# Side-chain swaps in a nanobody against a YbaB/EbfC protein

An arginine sits among the valines and glutamates of a patch of β-strands, a positive charge on an otherwise greasy and acidic surface. That patch, with an adjoining loop and nearby helices, is the site on our target, a YbaB/EbfC DNA-binding family protein from Actinomycetaceae. All structures and effects on binding here come from computer prediction, with nothing measured at the bench.

Target: MNPEETYSAIENLLNEWQSQAEQKAIDSQKLVDDIAQVEVVAESQDRCVRVVVDSNGALTDLTLSEDMYDYEPGELAGTILDLFTQARSDVADQVRDLTSAAWGADSPDVEATMRSYRSPNRG

Starting nanobody: EVQLQASGGGLVQAGGSLRLSCAASRSLDGIKEMGWYRQAPGKQRELVASIDDDGSTRYPDSVKGRFAISRDNAENTVYLQMNSLKPEDTAVYYCNTLNENNLLFWGQGTQVTVSS

Modelled complex:
Amino acid sequence: MNPEETYSAIENLLNEWQSQAEQKAIDSQKLVDDIAQVEVVAESQDRCVRVVVDSNGALTDLTLSEDMYDYEPGELAGTILDLFTQARSDVADQVRDLTSAAWGADSPDVEATMRSYRSPNRG
Amino acid sequence: EVQLQASGGGLVQAGGSLRLSCAASRSLDGIKEMGWYRQAPGKQRELVASIDDDGSTRYPDSVKGRFAISRDNAENTVYLQMNSLKPEDTAVYYCNTLNENNLLFWGQGTQVTVSS
């Protein structure tokens, strides 16, 4: 291979590596932004209790209707906790979907990310 | 992905009225609910009004009777009519959508300021 062919081959390889690194950074920031936007709602069948959970698993809103007065206090508390648990499971599912789409379902980075979430209800 | 544009905020004196608009960038197919939330300084974000695809509405007691949500499917727009405004209604107001998978998507906020 003559010097001009060698230089061109090296230049092309360096350009390809730079392009790959730039695209990975863009894709990573998009993933972080997409995860940060995840919020889910869980609502009781009678629509009396509604919870909103963010991407960190935090309860960010709790809405109770006037029908709450028809509940025993322990029943209402249990309903709220069940909905919160359901919503956190849904957040975990969304994060898994986003990371799997970005990195591939078999990526160890997906599994590592999911360790930070509580065990989702699969069933 | 639906893009949401909220508008209509501003400065108004107590007892006054404002009408907020939230326009969606595309058809609301697959969107089961649209709504308005607000967040005042130092407070948590709270639901103000919502309307589902059947036209059913929901309001917290703090605004019931004073605020009215409506939906125009042909224009892909939801409105919030706010009457008898009080200084405690001062907040940034956000519109949102809830899709079939119970995911919330938010628009940019619009400031409402009610002077005493």

Numbering runs sequentially along each chain, without an antibody scheme. The strand arginine is target R50, and it forms a salt bridge with binder E33 in CDR1. In CDR2, binder D52 pairs with the target's loop residue R47. CDR3 lies along the target strand, with backbone hydrogen bonds from binder N102 and L104 to target V41 and E39, respectively. Each mutant is built on, and compared with, the best design so far, the incumbent.

## E33W+L98V

The pair is predicted to weaken binding. Tryptophan cannot make the salt bridge that binder E33 has with target R50, and valine has less reach than binder L98, which rests on target V41. The mutant has no reliable placement on the target, and either swap could be responsible.

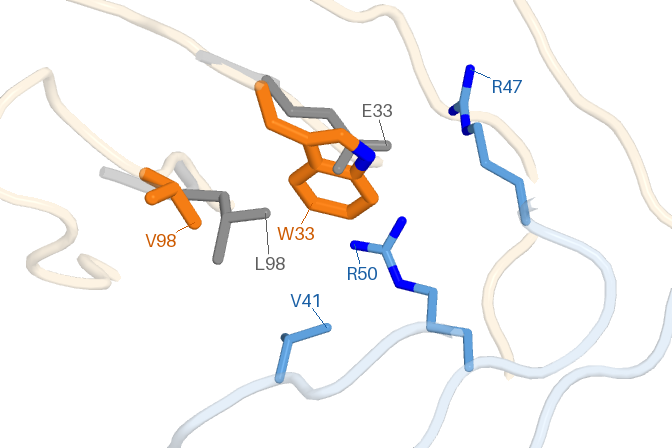
E33W+L98V laid onto the earlier pose near target V41, R47 and R50, with old side chains gray, new ones orange and target residues blue. Only one of the repeated predictions is pictured each time, with dashes for its possible hydrogen bonds; the text goes by what most predictions agree on, which may be fewer bonds.

## L104F

Predicted affinity falls. Besides its backbone hydrogen bond, binder L104 lays its side chain against target E39 and V41. With phenylalanine the docking becomes uncertain, perhaps because a rigid ring fits this strand surface less easily.

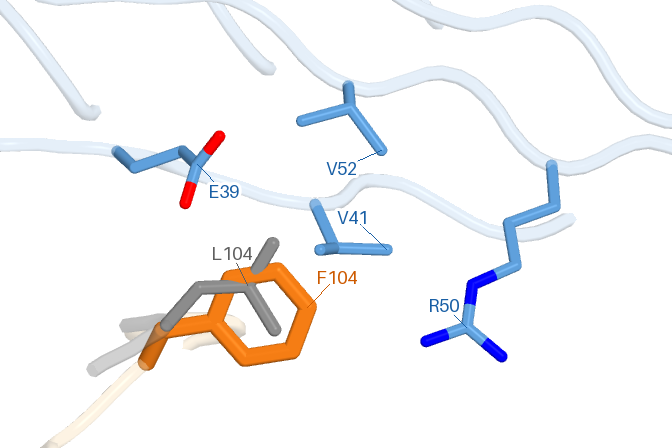
L104F with target E39, V41, R50 and V52.

## L103Y

This gives a predicted loss. Binder L103 leans on Q94 in a target helix, whereas the tyrosine mutant finds no convincing pose. The ring may be too bulky for the space between helix and strand.

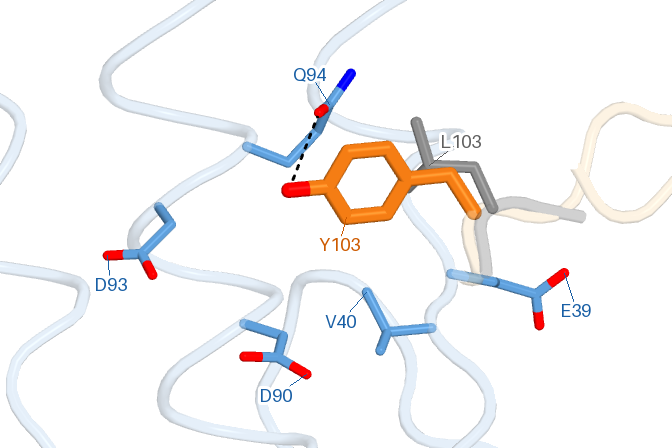
L103Y with target E39, V40, D90, D93 and Q94.

## L98E

Predicted binding is reduced. A carboxylate replaces the leucine covering target V41, and the complex is no longer modelled with confidence. Putting a charge against a hydrophobic side chain is the likely cost.

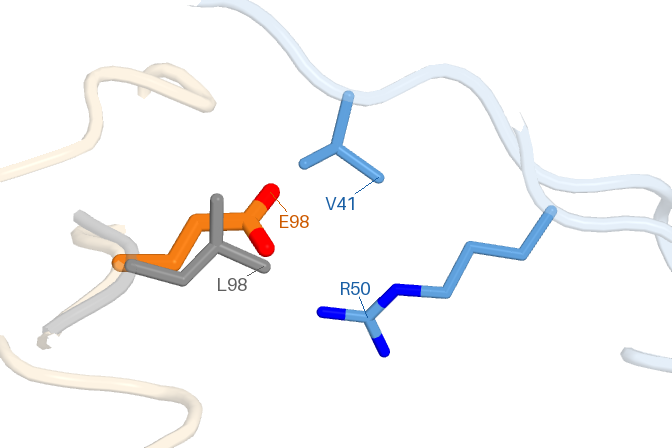
L98E laid onto the earlier pose near target V41 and R50.

## L103V

Here there is a predicted gain, and the mutant becomes the incumbent. Valine keeps the contact with target Q94, while binder framework residue W106 now settles against target E39. A compact, β-branched residue favors an extended backbone, which may help CDR3 lie along the target strand.

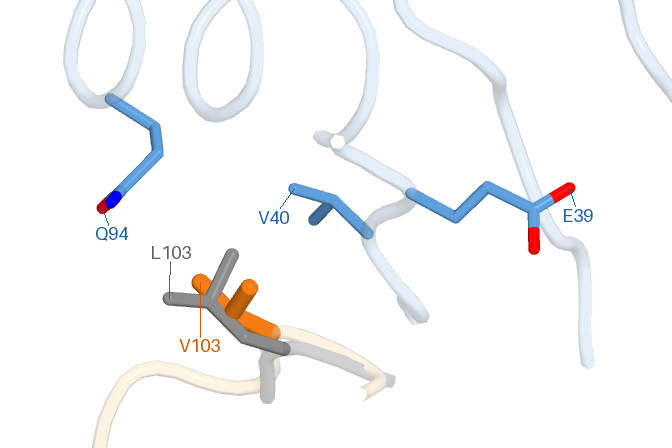
L103V with target E39, V40 and Q94.

## L104R

Predicted affinity falls sharply. In the incumbent, binder L104 lies across target E39, V41 and V52, but the arginine mutant cannot be placed reliably. In this background, a charged side chain may be a poor substitute for that hydrophobic cover.

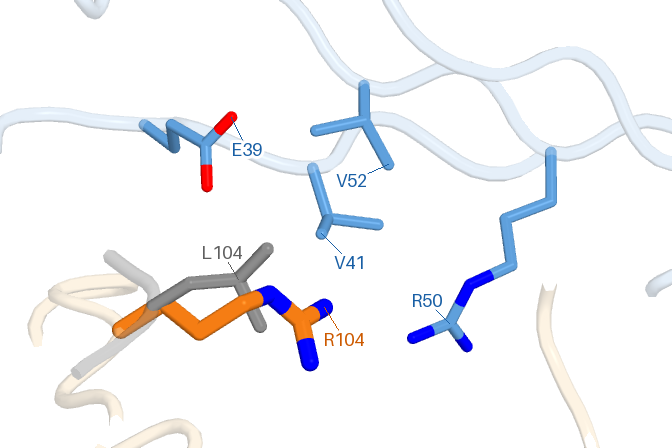
L104R laid onto the earlier pose near target E39, V41, R50 and V52.

## E33W

On its own, this swap brings a large predicted loss. The carboxylate that pairs with target R50 is gone, and no dependable pose remains. An indole can stack against arginine, but apparently it does not replace the charge here. This could account for the earlier E33W+L98V result, leaving the effect of L98V unknown.

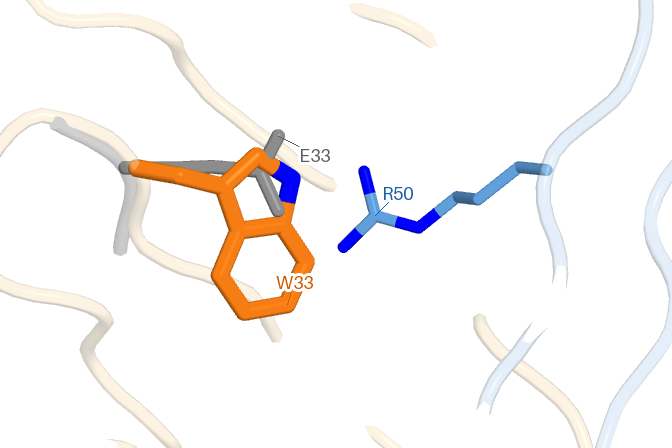
E33W laid onto the earlier pose near target R50.

## N101K

The swap is predicted to strengthen binding greatly, and it is carried forward. Binder N101 has no persistent partner, whereas lysine is long enough and suitably charged to bridge to D97 on the target helix. The nanobody shifts, and its E1 pairs with target K30. Target E39 loses a salt bridge from binder R45 and its packing with binder W106. The new anchoring on the helices seems to outweigh those losses.

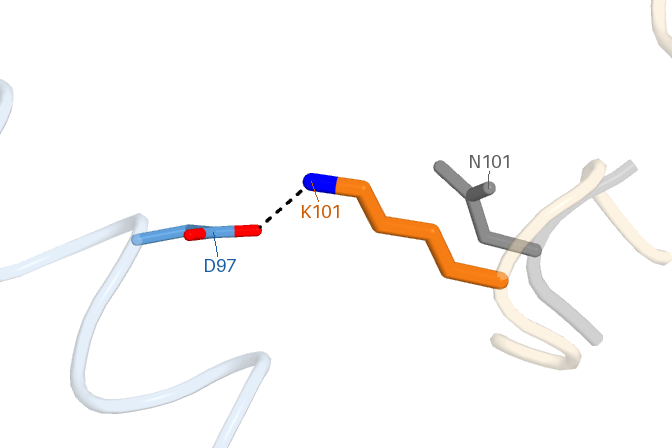
N101K with target D97.

## S50Q+L104R

Predicted binding is improved, and both swaps enter the incumbent. Binder S50 has no lasting contact, and Q50 only grazes target R50. Binder R104 preserves the backbone hydrogen bond to target E39 and the packing against V41, and adds a salt bridge to E39, though it comes close to the like charge of target R50. Binder N102 also gains a hydrogen bond to target D90.

L104R alone gave a large predicted loss before N101K. The shifted pose may now accommodate arginine, or Q50 may help it; this mutant cannot separate the two.

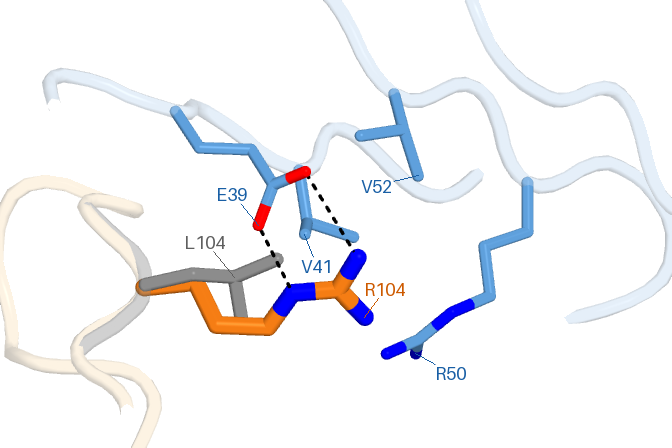
L104R with target E39, V41, R50 and V52.

## E33K

A large predicted loss follows. Reversing the charge at binder position 33 removes the salt bridge to target R50 and leaves the docking unresolved. As with tryptophan, the missing acid is the likely cause, and lysine would add repulsion.

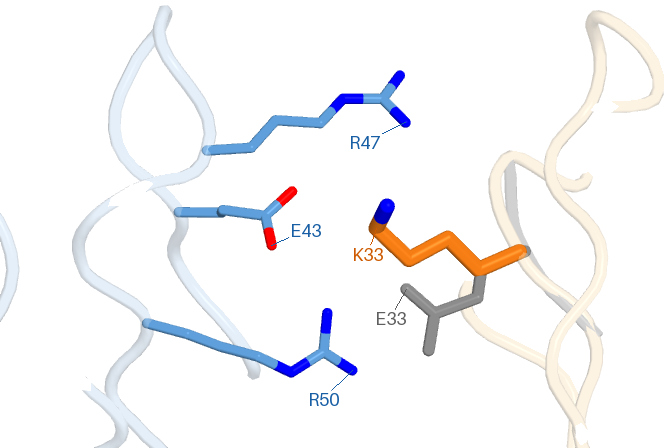
E33K laid onto the earlier pose near target E43, R47 and R50.

## R58T+F105I

Together these are predicted to weaken binding severely. Binder R58 bridges to target E43, despite sitting near target R47 and R50, and binder F105 brushes target Q94. Neither replacement keeps a regular contact. Binder E1 also leaves target K30 and D34, and binder N102 loses target D90. The disturbance is widespread and cannot be assigned to either swap.

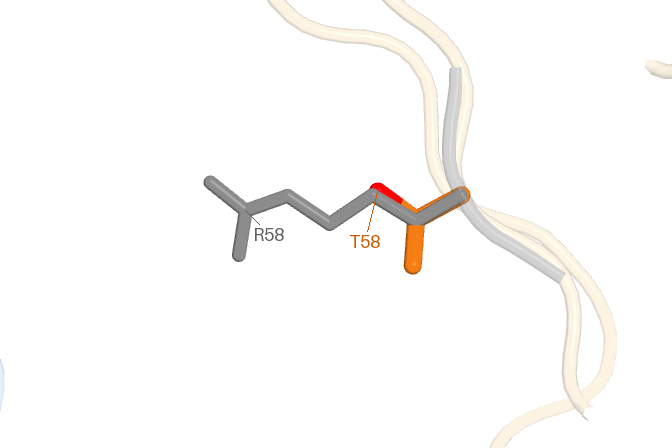
R58T with the old binder laid onto the new pose, where no target residue is close enough to draw.

## V103A+R104Y

Predicted affinity drops steeply. Binder A103 still touches target Q94. Binder Y104 keeps the backbone hydrogen bond, lies over target E39, V41 and V52, and hydrogen-bonds to target R50. However, the salt bridge to E39 disappears, as does the bond from binder N102 to target D90. The lost charge pair may matter more than the added packing, though the smaller alanine could also contribute.

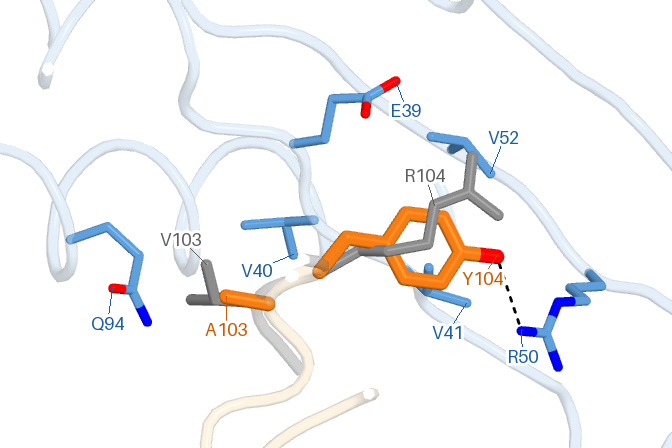
V103A+R104Y with target E39, V40, V41, R50, V52 and Q94.

## K101N+V103Y

The result is a large predicted loss. Returning binder position 101 to asparagine gives up the salt bridge to target D97, while binder Y103 spreads over target V40 as well as Q94. The links from binder R58 to target E43 and from binder N102 to target D90 also go. Earlier single swaps favored lysine at 101 and disfavored tyrosine at 103, so both changes plausibly hurt.

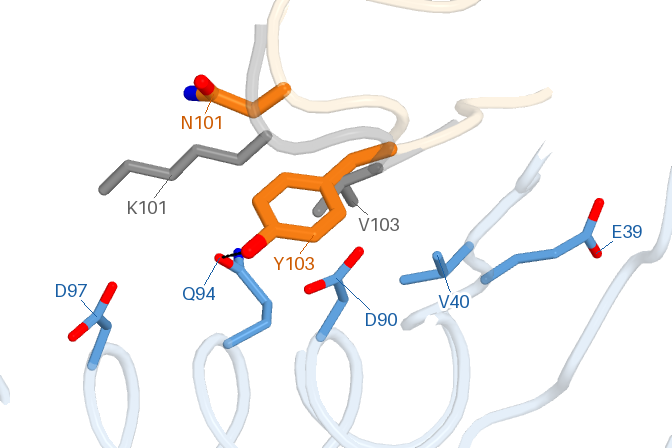
K101N+V103Y with target E39, V40, D90, Q94 and D97.

## E33Q

Predicted binding is much reduced. Glutamine has nearly the shape of glutamate but no charge, and it makes no sustained contact in place of the bridge to target R50. The pose moves, and binder E1 loses target K30. Of the swaps at binder position 33, this argues most directly that the negative charge itself holds the nanobody in place.

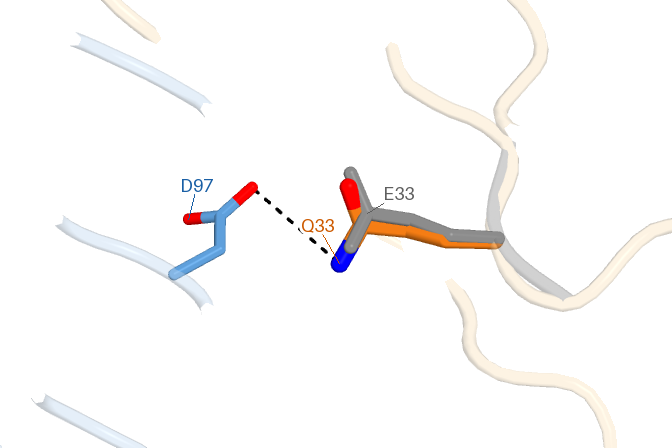
E33Q with the old binder laid onto the new pose, and target D97.

## R104V

This swap is predicted to weaken binding substantially. Binder V104 retains the backbone hydrogen bond and some packing with target E39, but it has no charge for the salt bridge and no longer reaches target V41. The pair between binder E1 and target K30 is lost too. In this background, arginine seems to supply both useful length and useful charge.

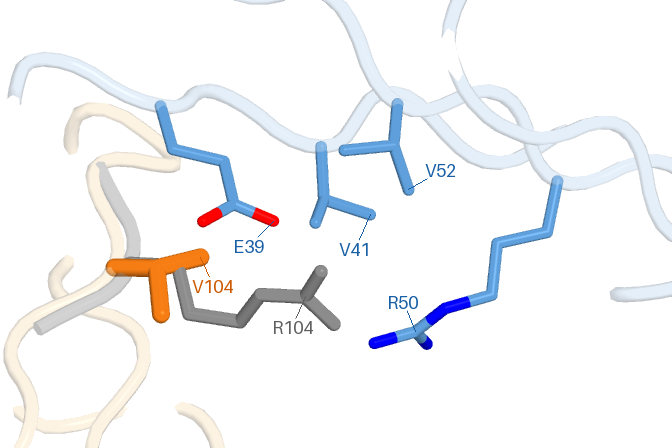
R104V with target E39, V41, R50 and V52.

## D52Y

Predicted affinity rises, and the mutant takes over as incumbent. Binder D52 gives up its salt bridge to target R47, but tyrosine lies against R47 and E43 and hydrogen-bonds to the latter. Target R47 finds new partners in a salt bridge with binder D54 and a hydrogen bond with binder S56. Binder R58 no longer crowds the positive charges of target R47 and R50, although binder E33 comes near target E43. The ring probably helps by adding contact surface while its neighbors take over the polar work.

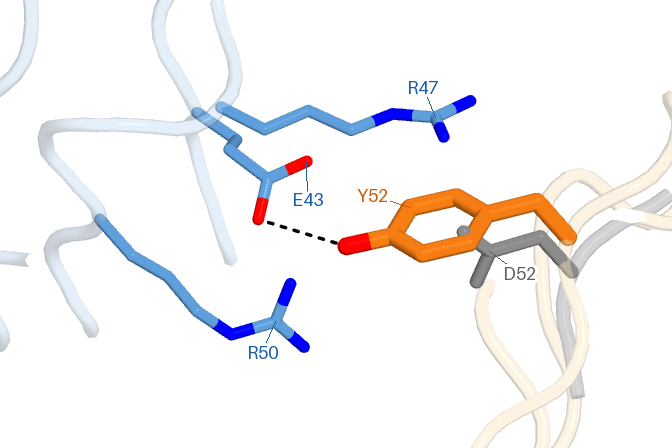
D52Y with target E43, R47 and R50.

## R58F

Predicted binding is essentially unchanged, so the incumbent stays. Binder R58 has a salt bridge to target E43 and a hydrogen bond to the backbone of target R47. Phenylalanine holds no contact, and binder Y52 stops resting on E43. The contacts do not explain why this costs so little, but the result cautions against blaming R58T alone for the earlier predicted loss.

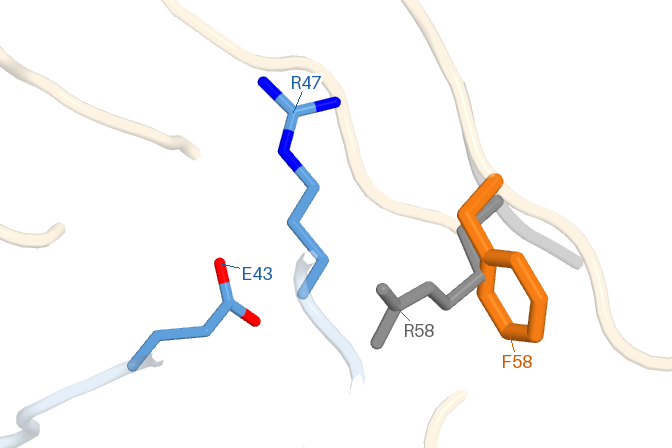
R58F with target E43 and R47.

## V103I

There is no clear predicted gain or loss, and valine is retained. Isoleucine sits against target Q94 just as valine does. Both are β-branched, which fits the idea that binder position 103 cares more about shape than about one extra carbon.

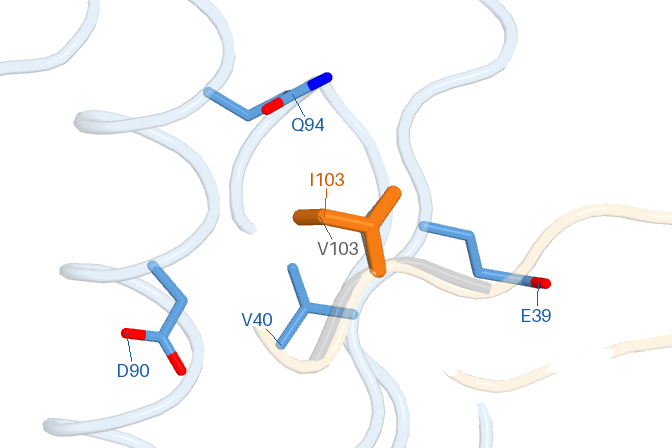
V103I with target E39, V40, D90 and Q94.

## The final design

The best design carries S50Q+D52Y+N101K+L103V+L104R. Its predicted binding is much improved over the start, and its interface is modelled with confidence.

Final nanobody: EVQLQASGGGLVQAGGSLRLSCAASRSLDGIKEMGWYRQAPGKQRELVAQIYDDGSTRYPDSVKGRFAISRDNAENTVYLQMNSLKPEDTAVYYCNTLNEKNVRFWGQGTQVTVSS

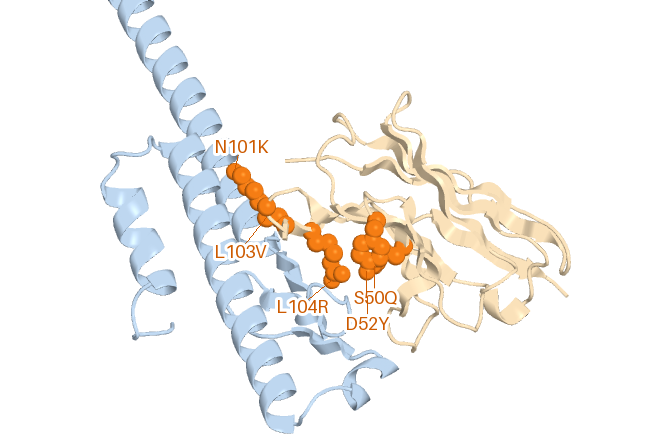
The final complex, with the target pale blue, the binder pale orange and side chains that differ from the start as orange spheres.

## What this target wants

The predictions favor a CDR3 that pairs its backbone with target E39 and V41 through binder positions 104 and 102, with complementary charges on either side. The clearest preferences are glutamate at binder 33 for target R50 and lysine at binder 101 for target D97. With K101 and Q50 present, arginine is favored at binder 104, where it can lie over target V41 and bridge to E39.

The predictions also favor leucine at binder 98 against target V41, and valine or isoleucine at binder 103 against target Q94. Tyrosine suits binder 52, between target E43 and R47, with binder D54 and S56 engaging the arginine. In that setting, the salt bridge from binder R58 appears dispensable.

On these predictions, avoid removing or reversing the charge at binder 33, placing an acid at 98, using tyrosine at 103, or putting a short or aromatic side chain at 104. Judge each swap in its own background, since the same arginine at 104 appears in both a large predicted loss and a predicted gain.